# Minibinder variants against the transcriptional regulator MraZ

A strand-borne tryptophan, the only one in the site, lay among leucines and tyrosines on the target, the transcriptional regulator MraZ from Bacteroidota. All structures and effects described here came from a predictive model, and real binding may differ.

Target sequence: MENCGKKCSNFTTLNRNFLNYPIGEYQCKLDAKGRLMISADFQEQLGDLLDQGFVIRPGLFSKCIELYTMNDWMETQRKLKGLSQFVKTNVDLMRKYNAGARMVKLDGSKRLQVPKQLIDEIGLNKDVVINSLPGYMEIWDKDLYRAQLTQLDQESLEKLLEEKLGGFNL

Starting binder: SVIFLLLNAPDLTDEQRIAGLRGLFRNWQITGSEEAKEQFFDYLKAVLKVLGFSPEEQKEKGKEIARKVLSS

In the starting model, binder helix 2 reached that tryptophan, Trp140, while helices 3 and 4 lay along target Leu157 to Leu165. Each variant was made by mutating the template, meaning the best binder so far.

## Binder helices 1 and 2

The p.Ile3His variant came out behind in the prediction. Binder Ile3 had no steady target partner, so contacts did not explain why the histidine version could not be placed reliably.

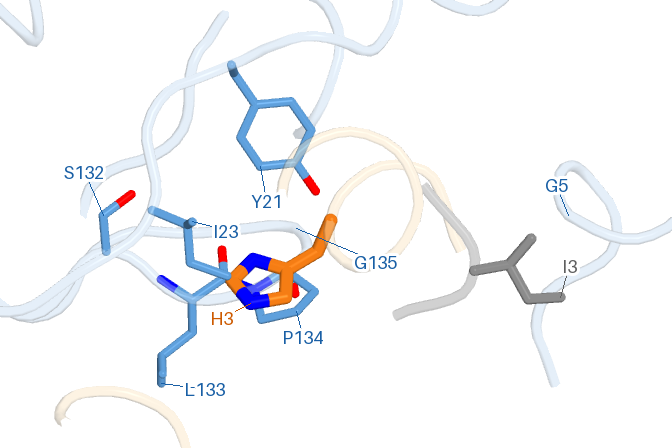
p.Ile3His overlaid on the template near target Tyr21, Ile23 and Pro134, with the old side chain gray, the new one orange and target residues blue. Each close-up shows one of several predicted models, with close polar atoms joined by dashes; a bond that most other predictions lack is treated as absent in the text.

The pair p.Trp28Met/p.Ile30Val was predicted to bind worse. Binder Trp28 had rested on target Leu152 and Leu160, and binder Ile30 on target Trp140, Tyr145, Gln148 and Leu149. The variant's placement was uncertain; smaller side chains may have covered these surfaces less well, though neither mutation was tested alone.

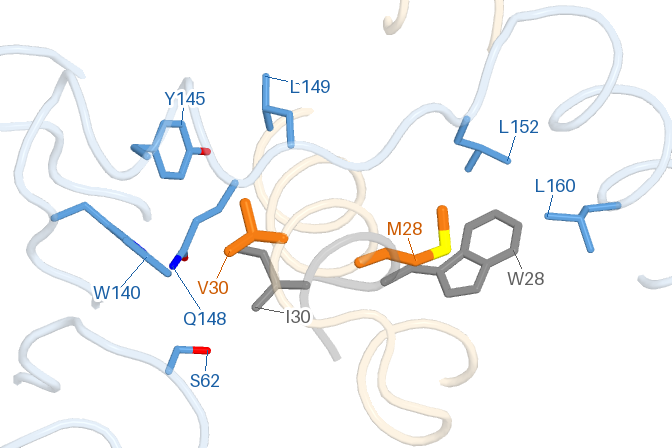
p.Trp28Met/p.Ile30Val beside target Trp140, Tyr145, Leu152 and Leu160.

## Along the target's C-terminal region

The mutation p.Leu70Trp was expected to enhance affinity and entered the template. In binder helix 4, leucine had met target Gln154 and Leu157, whereas tryptophan covered Leu157 and Leu161, a nonpolar patch that plausibly suited its broad ring. The binder also shifted: its Glu38 gained a salt bridge to target Lys164, while helix 1 lost contacts with target Leu19 and Ile23.

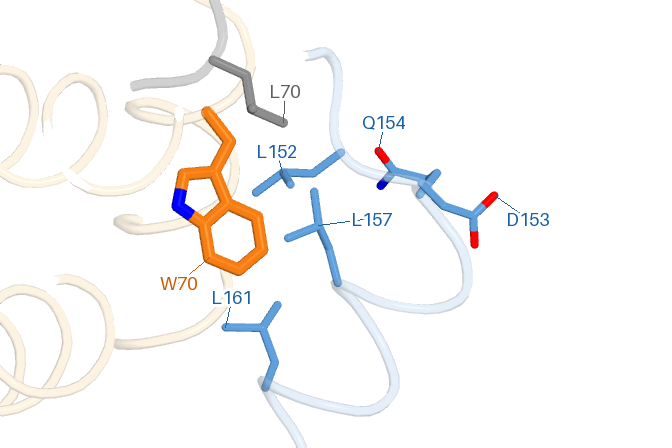
p.Leu70Trp with target Gln154, Leu157 and Leu161.

With p.Gln29Glu/p.Gly62Ile, the design fell far behind in the prediction. Gln29 in binder helix 2 had touched target Leu149 and hydrogen-bonded to Thr150, while Gly62 in binder helix 4 grazed target Leu165. No dependable complex emerged, and either the added charge or the added bulk could have been responsible.

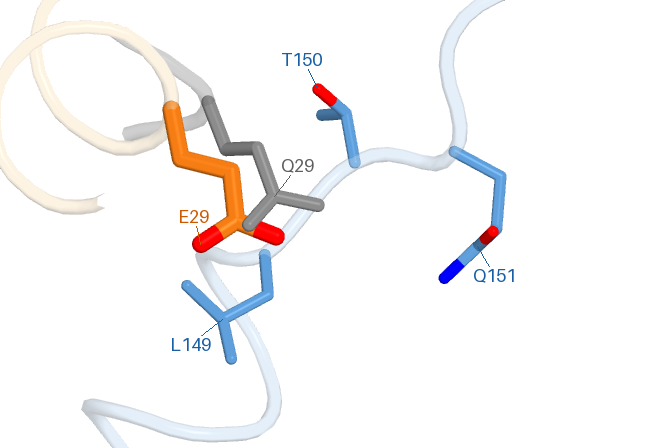
p.Gln29Glu overlaid on the template near target Leu149 and Thr150.

The p.Leu44Met variant was predicted to bind far worse. Leu44 in binder helix 3 had leaned against target Leu165. Flexible methionine may have fitted less snugly than branched leucine, but the model was too uncertain to show this.

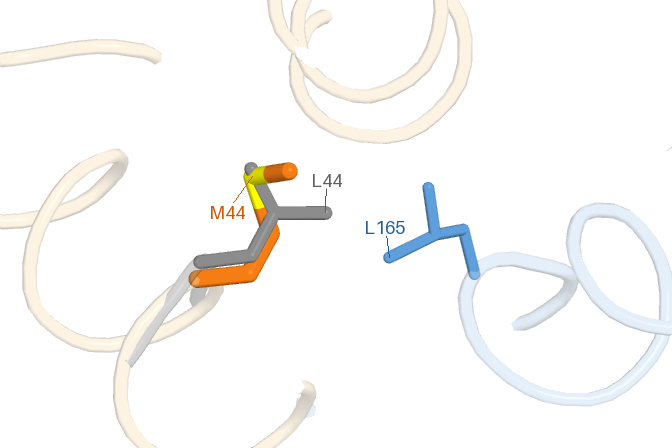
p.Leu44Met overlaid on the template beside target Leu165.

A large reduction in affinity was expected from p.Ala66Lys. Ala66 in binder helix 4 had only brushed target Leu161. The variant found no clear position, perhaps because a long, charged side chain suited that nonpolar neighborhood poorly.

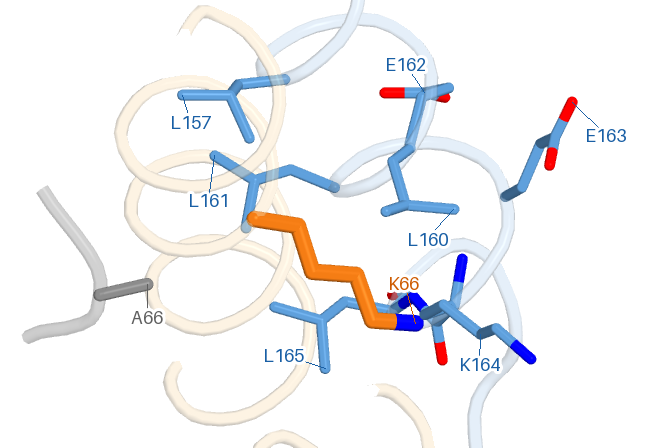
p.Ala66Lys overlaid on the template near target Leu157 and Leu161.

## Binder helix 1 and the charged contacts

The p.Leu5Phe variant came out far behind in the prediction. Binder Leu5 had made only glancing contact with target Asn15 and Leu19, which offered little explanation for the loss of a well-defined complex.

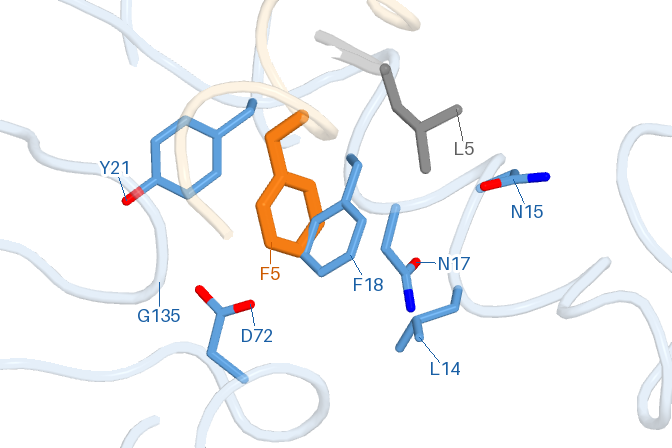
p.Leu5Phe overlaid on the template near target Asn15, Phe18 and Tyr21.

Together, p.Lys63Phe/p.Arg67Tyr were expected to reduce affinity sharply. In binder helix 4, Lys63 had touched target Leu161 and formed a salt bridge with Glu162, while binder Arg67 paired with target Glu158. Uncharged aromatic rings could not supply those bridges, a likely reason the placement became unreliable.

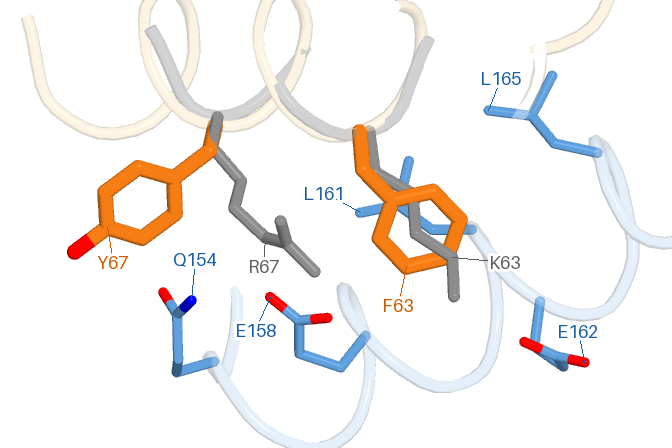
p.Lys63Phe/p.Arg67Tyr overlaid on the template near target Glu158, Leu161 and Glu162.

Much worse binding was predicted for p.Arg26Gln. Arg26 in binder helix 2 had formed a salt bridge with target Glu25 and lain against Leu149. Shorter, neutral glutamine gave no trustworthy arrangement, suggesting that charge or reach mattered in this template.

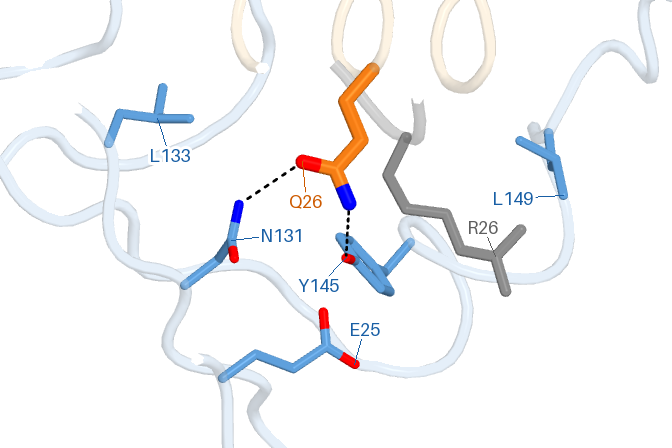
p.Arg26Gln with target Glu25, Tyr145 and Leu149.

The p.Asp11Glu/p.Gln39Ala variant came out far ahead in the prediction and became the template. Neither original residue had held a steady target contact. Glu11 in binder helix 1 now lay against target Phe18 and formed a salt bridge with Lys79, despite the like charge of target Glu75 nearby. Ala39 in binder helix 3 just reached target Phe61.

The binder also moved. Its Ser1 met target Leu60 and made backbone hydrogen bonds to Glu66 and Tyr68, while its Gly23 lost a hydrogen bond to target Asn131. Glutamate's extra reach may have helped seat helix 1, but the two mutations were never separated.

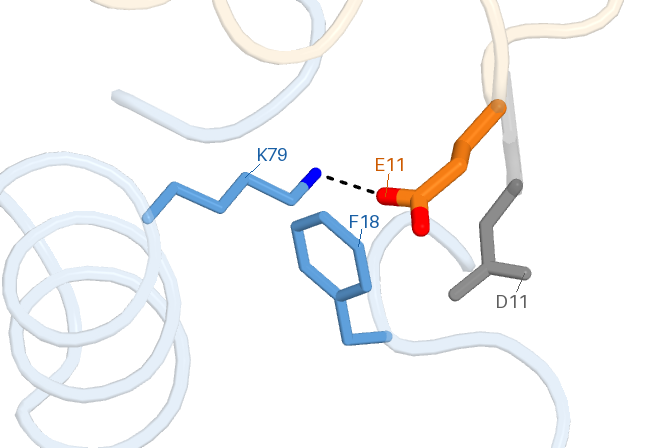
p.Asp11Glu with target Phe18 and Lys79, the old binder overlaid on the new arrangement.

## Across binder helices 1 to 3

The mutation p.Leu48Asp was expected to reduce affinity greatly. Leu48 in binder helix 3 had only skimmed target Leu165, so the poorly defined complex may have reflected a charge disturbing the binder's own packing.

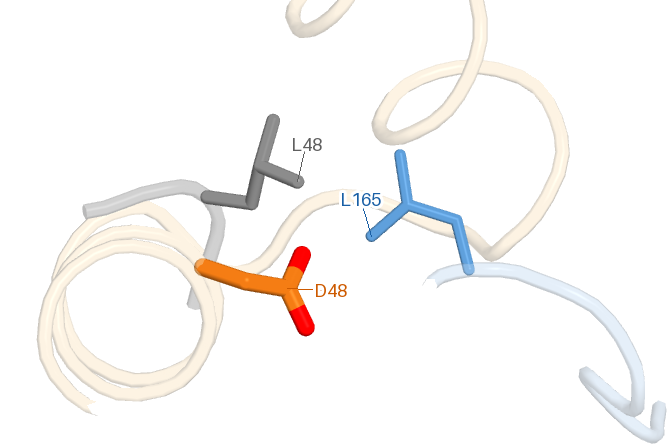
p.Leu48Asp overlaid on the template near target Leu165.

The prediction for p.Asn27Glu was about level, and the template kept asparagine. Asn27 in binder helix 2 had hydrogen-bonded to the backbone of target Phe61 and touched Ser62 and Trp140. Glutamate rested against Phe61 and Trp140, lacked that bond and approached the like-charged target Glu138. Gains elsewhere, including binder Thr31 against Trp140, may have compensated.

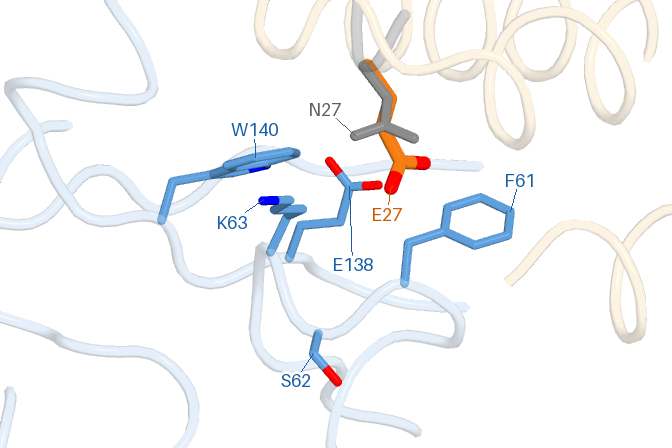
p.Asn27Glu with target Phe61, Glu138 and Trp140.

The p.Leu5Arg variant was predicted to bind far worse. Binder Leu5 by then lay against target Tyr136, and arginine left the complex unresolved. Since phenylalanine had also fared badly in an earlier template, leucine's size and shape may have mattered as well as its nonpolar character.

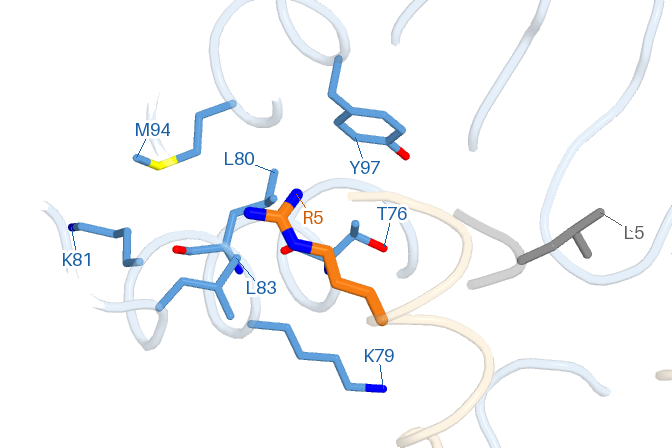
p.Leu5Arg overlaid on the template near target Thr76, Lys79 and Leu80.

The combination p.Gln16Trp/p.Phe41Val landed far behind in the prediction. Gln16 in binder helix 2 had contacted target Pro134, and Phe41 in binder helix 3 had spanned target Leu160, Leu161 and Lys164. With no reliable structure, crowding at the first position and lost coverage at the second were both plausible.

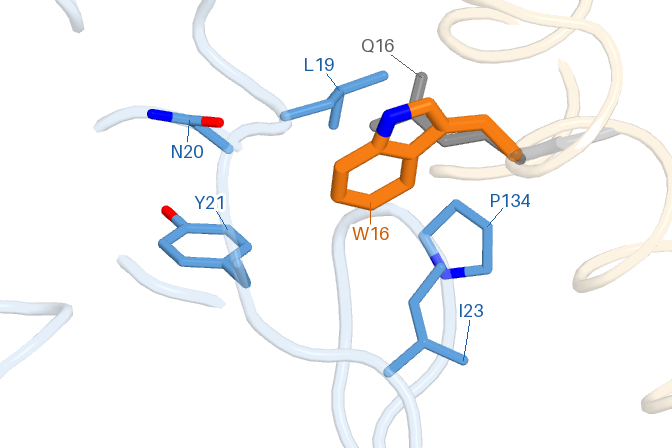
p.Gln16Trp overlaid on the template near target Leu19, Tyr21 and Pro134.

## Around target Pro134

Better binding was predicted for p.Leu12Met, which was carried forward. In the loop after binder helix 1, leucine had touched target Leu19; methionine kept that contact and reached Pro134, probably because of its greater length. Elsewhere, binder Leu7 met target Thr76 and binder Gln16 met target Tyr21, although binder Arg26 lost its salt bridge to target Glu25.

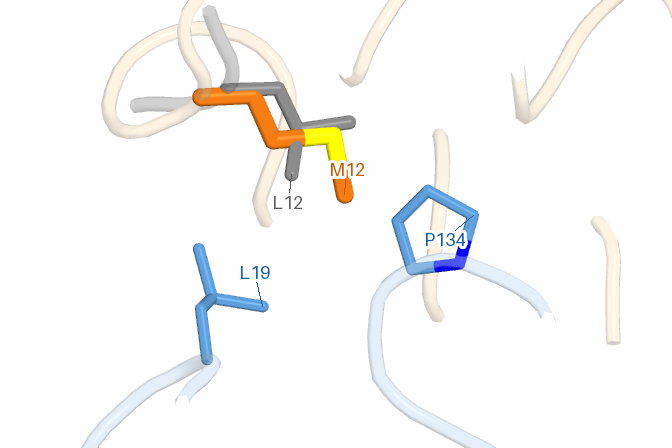
p.Leu12Met with target Leu19 and Pro134.

The p.Val2Leu/p.Gly20Val variant came out behind in the prediction. Binder Val2 had sat against target Phe61, whereas leucine only grazed Leu60. In binder helix 2, Val20 made fuller contact with target Pro134 than glycine had. Binder Ser1 and Ile3 both lost their packing against Leu60, so disruption at the N-terminus may have outweighed that gain, though neither mutation could be singled out.

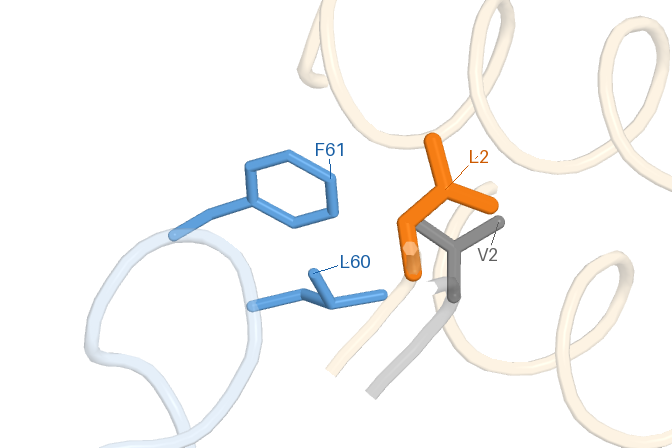
p.Val2Leu with target Leu60 and Phe61.

On its own, p.Gln16Phe was expected to reduce affinity steeply. Binder Gln16 had fitted against target Tyr21 and Pro134, and the variant could not be positioned with confidence. Together with the earlier tryptophan-containing variant, this suggested that a large ring was poorly tolerated there.

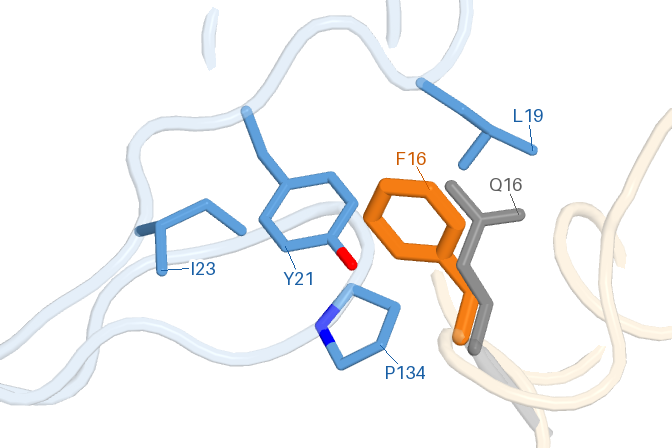
p.Gln16Phe overlaid on the template near target Tyr21 and Pro134.

## Binder helix 4 and the target glutamates

Predicted binding was essentially unchanged by p.Lys63Arg, so lysine stayed. Arginine kept the contact with target Leu161 and moved the salt bridge from target Glu162 to Glu158. Either long, positive side chain appeared to serve.

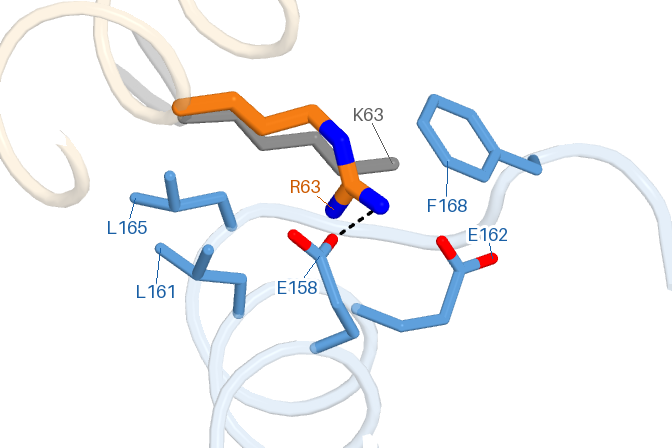
p.Lys63Arg with target Glu158, Leu161 and Glu162.

## The whole interface

The best design carried p.Asp11Glu/p.Leu12Met/p.Gln39Ala/p.Leu70Trp. It came out far ahead of the start in the prediction, with a confidently modelled interface.

Final binder: SVIFLLLNAPEMTDEQRIAGLRGLFRNWQITGSEEAKEAFFDYLKAVLKVLGFSPEEQKEKGKEIARKVWSS

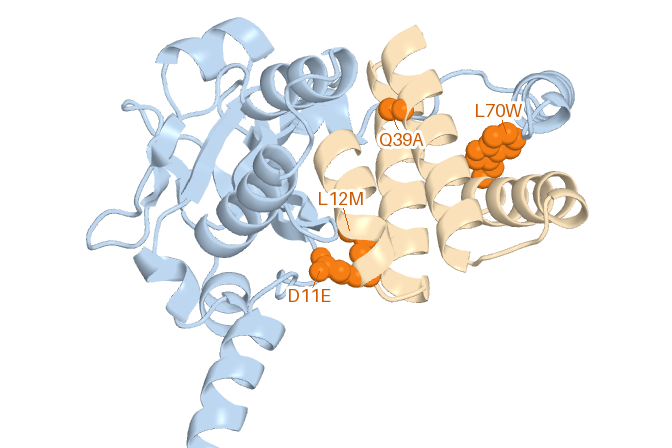
The final complex, with the target pale blue, the binder pale orange and side chains that differ from the start as orange spheres.

Along the target's C-terminal region, the predictions favored nonpolar cover for the leucines, supplied by binder Trp28, Phe41, Leu44 and Trp70. They also favored positive side chains at binder positions 63 and 67, facing target Glu158 and Glu162. Nearby, binder Ile30 covered target Trp140, and binder Gln29 lay along target Leu149 and Thr150.

At the binder's other end, Ser1 supplied hydrogen bonds, and nonpolar residues 2 to 5 met a surface including target Leu60, Phe61, Tyr97 and Tyr136. The predictions preferred binder Met12 reaching across target Leu19 and Pro134, and binder Glu11 facing target Lys79 in combination with a small alanine at binder position 39.

They disfavored charged replacements at binder positions 5, 48 and 66, aromatic rings at 5 and 16, methionine at 44 and glutamine at 26. Paired mutations that shrank positions 28 and 30, or removed the positive charges at 63 and 67, were also predicted to bind worse.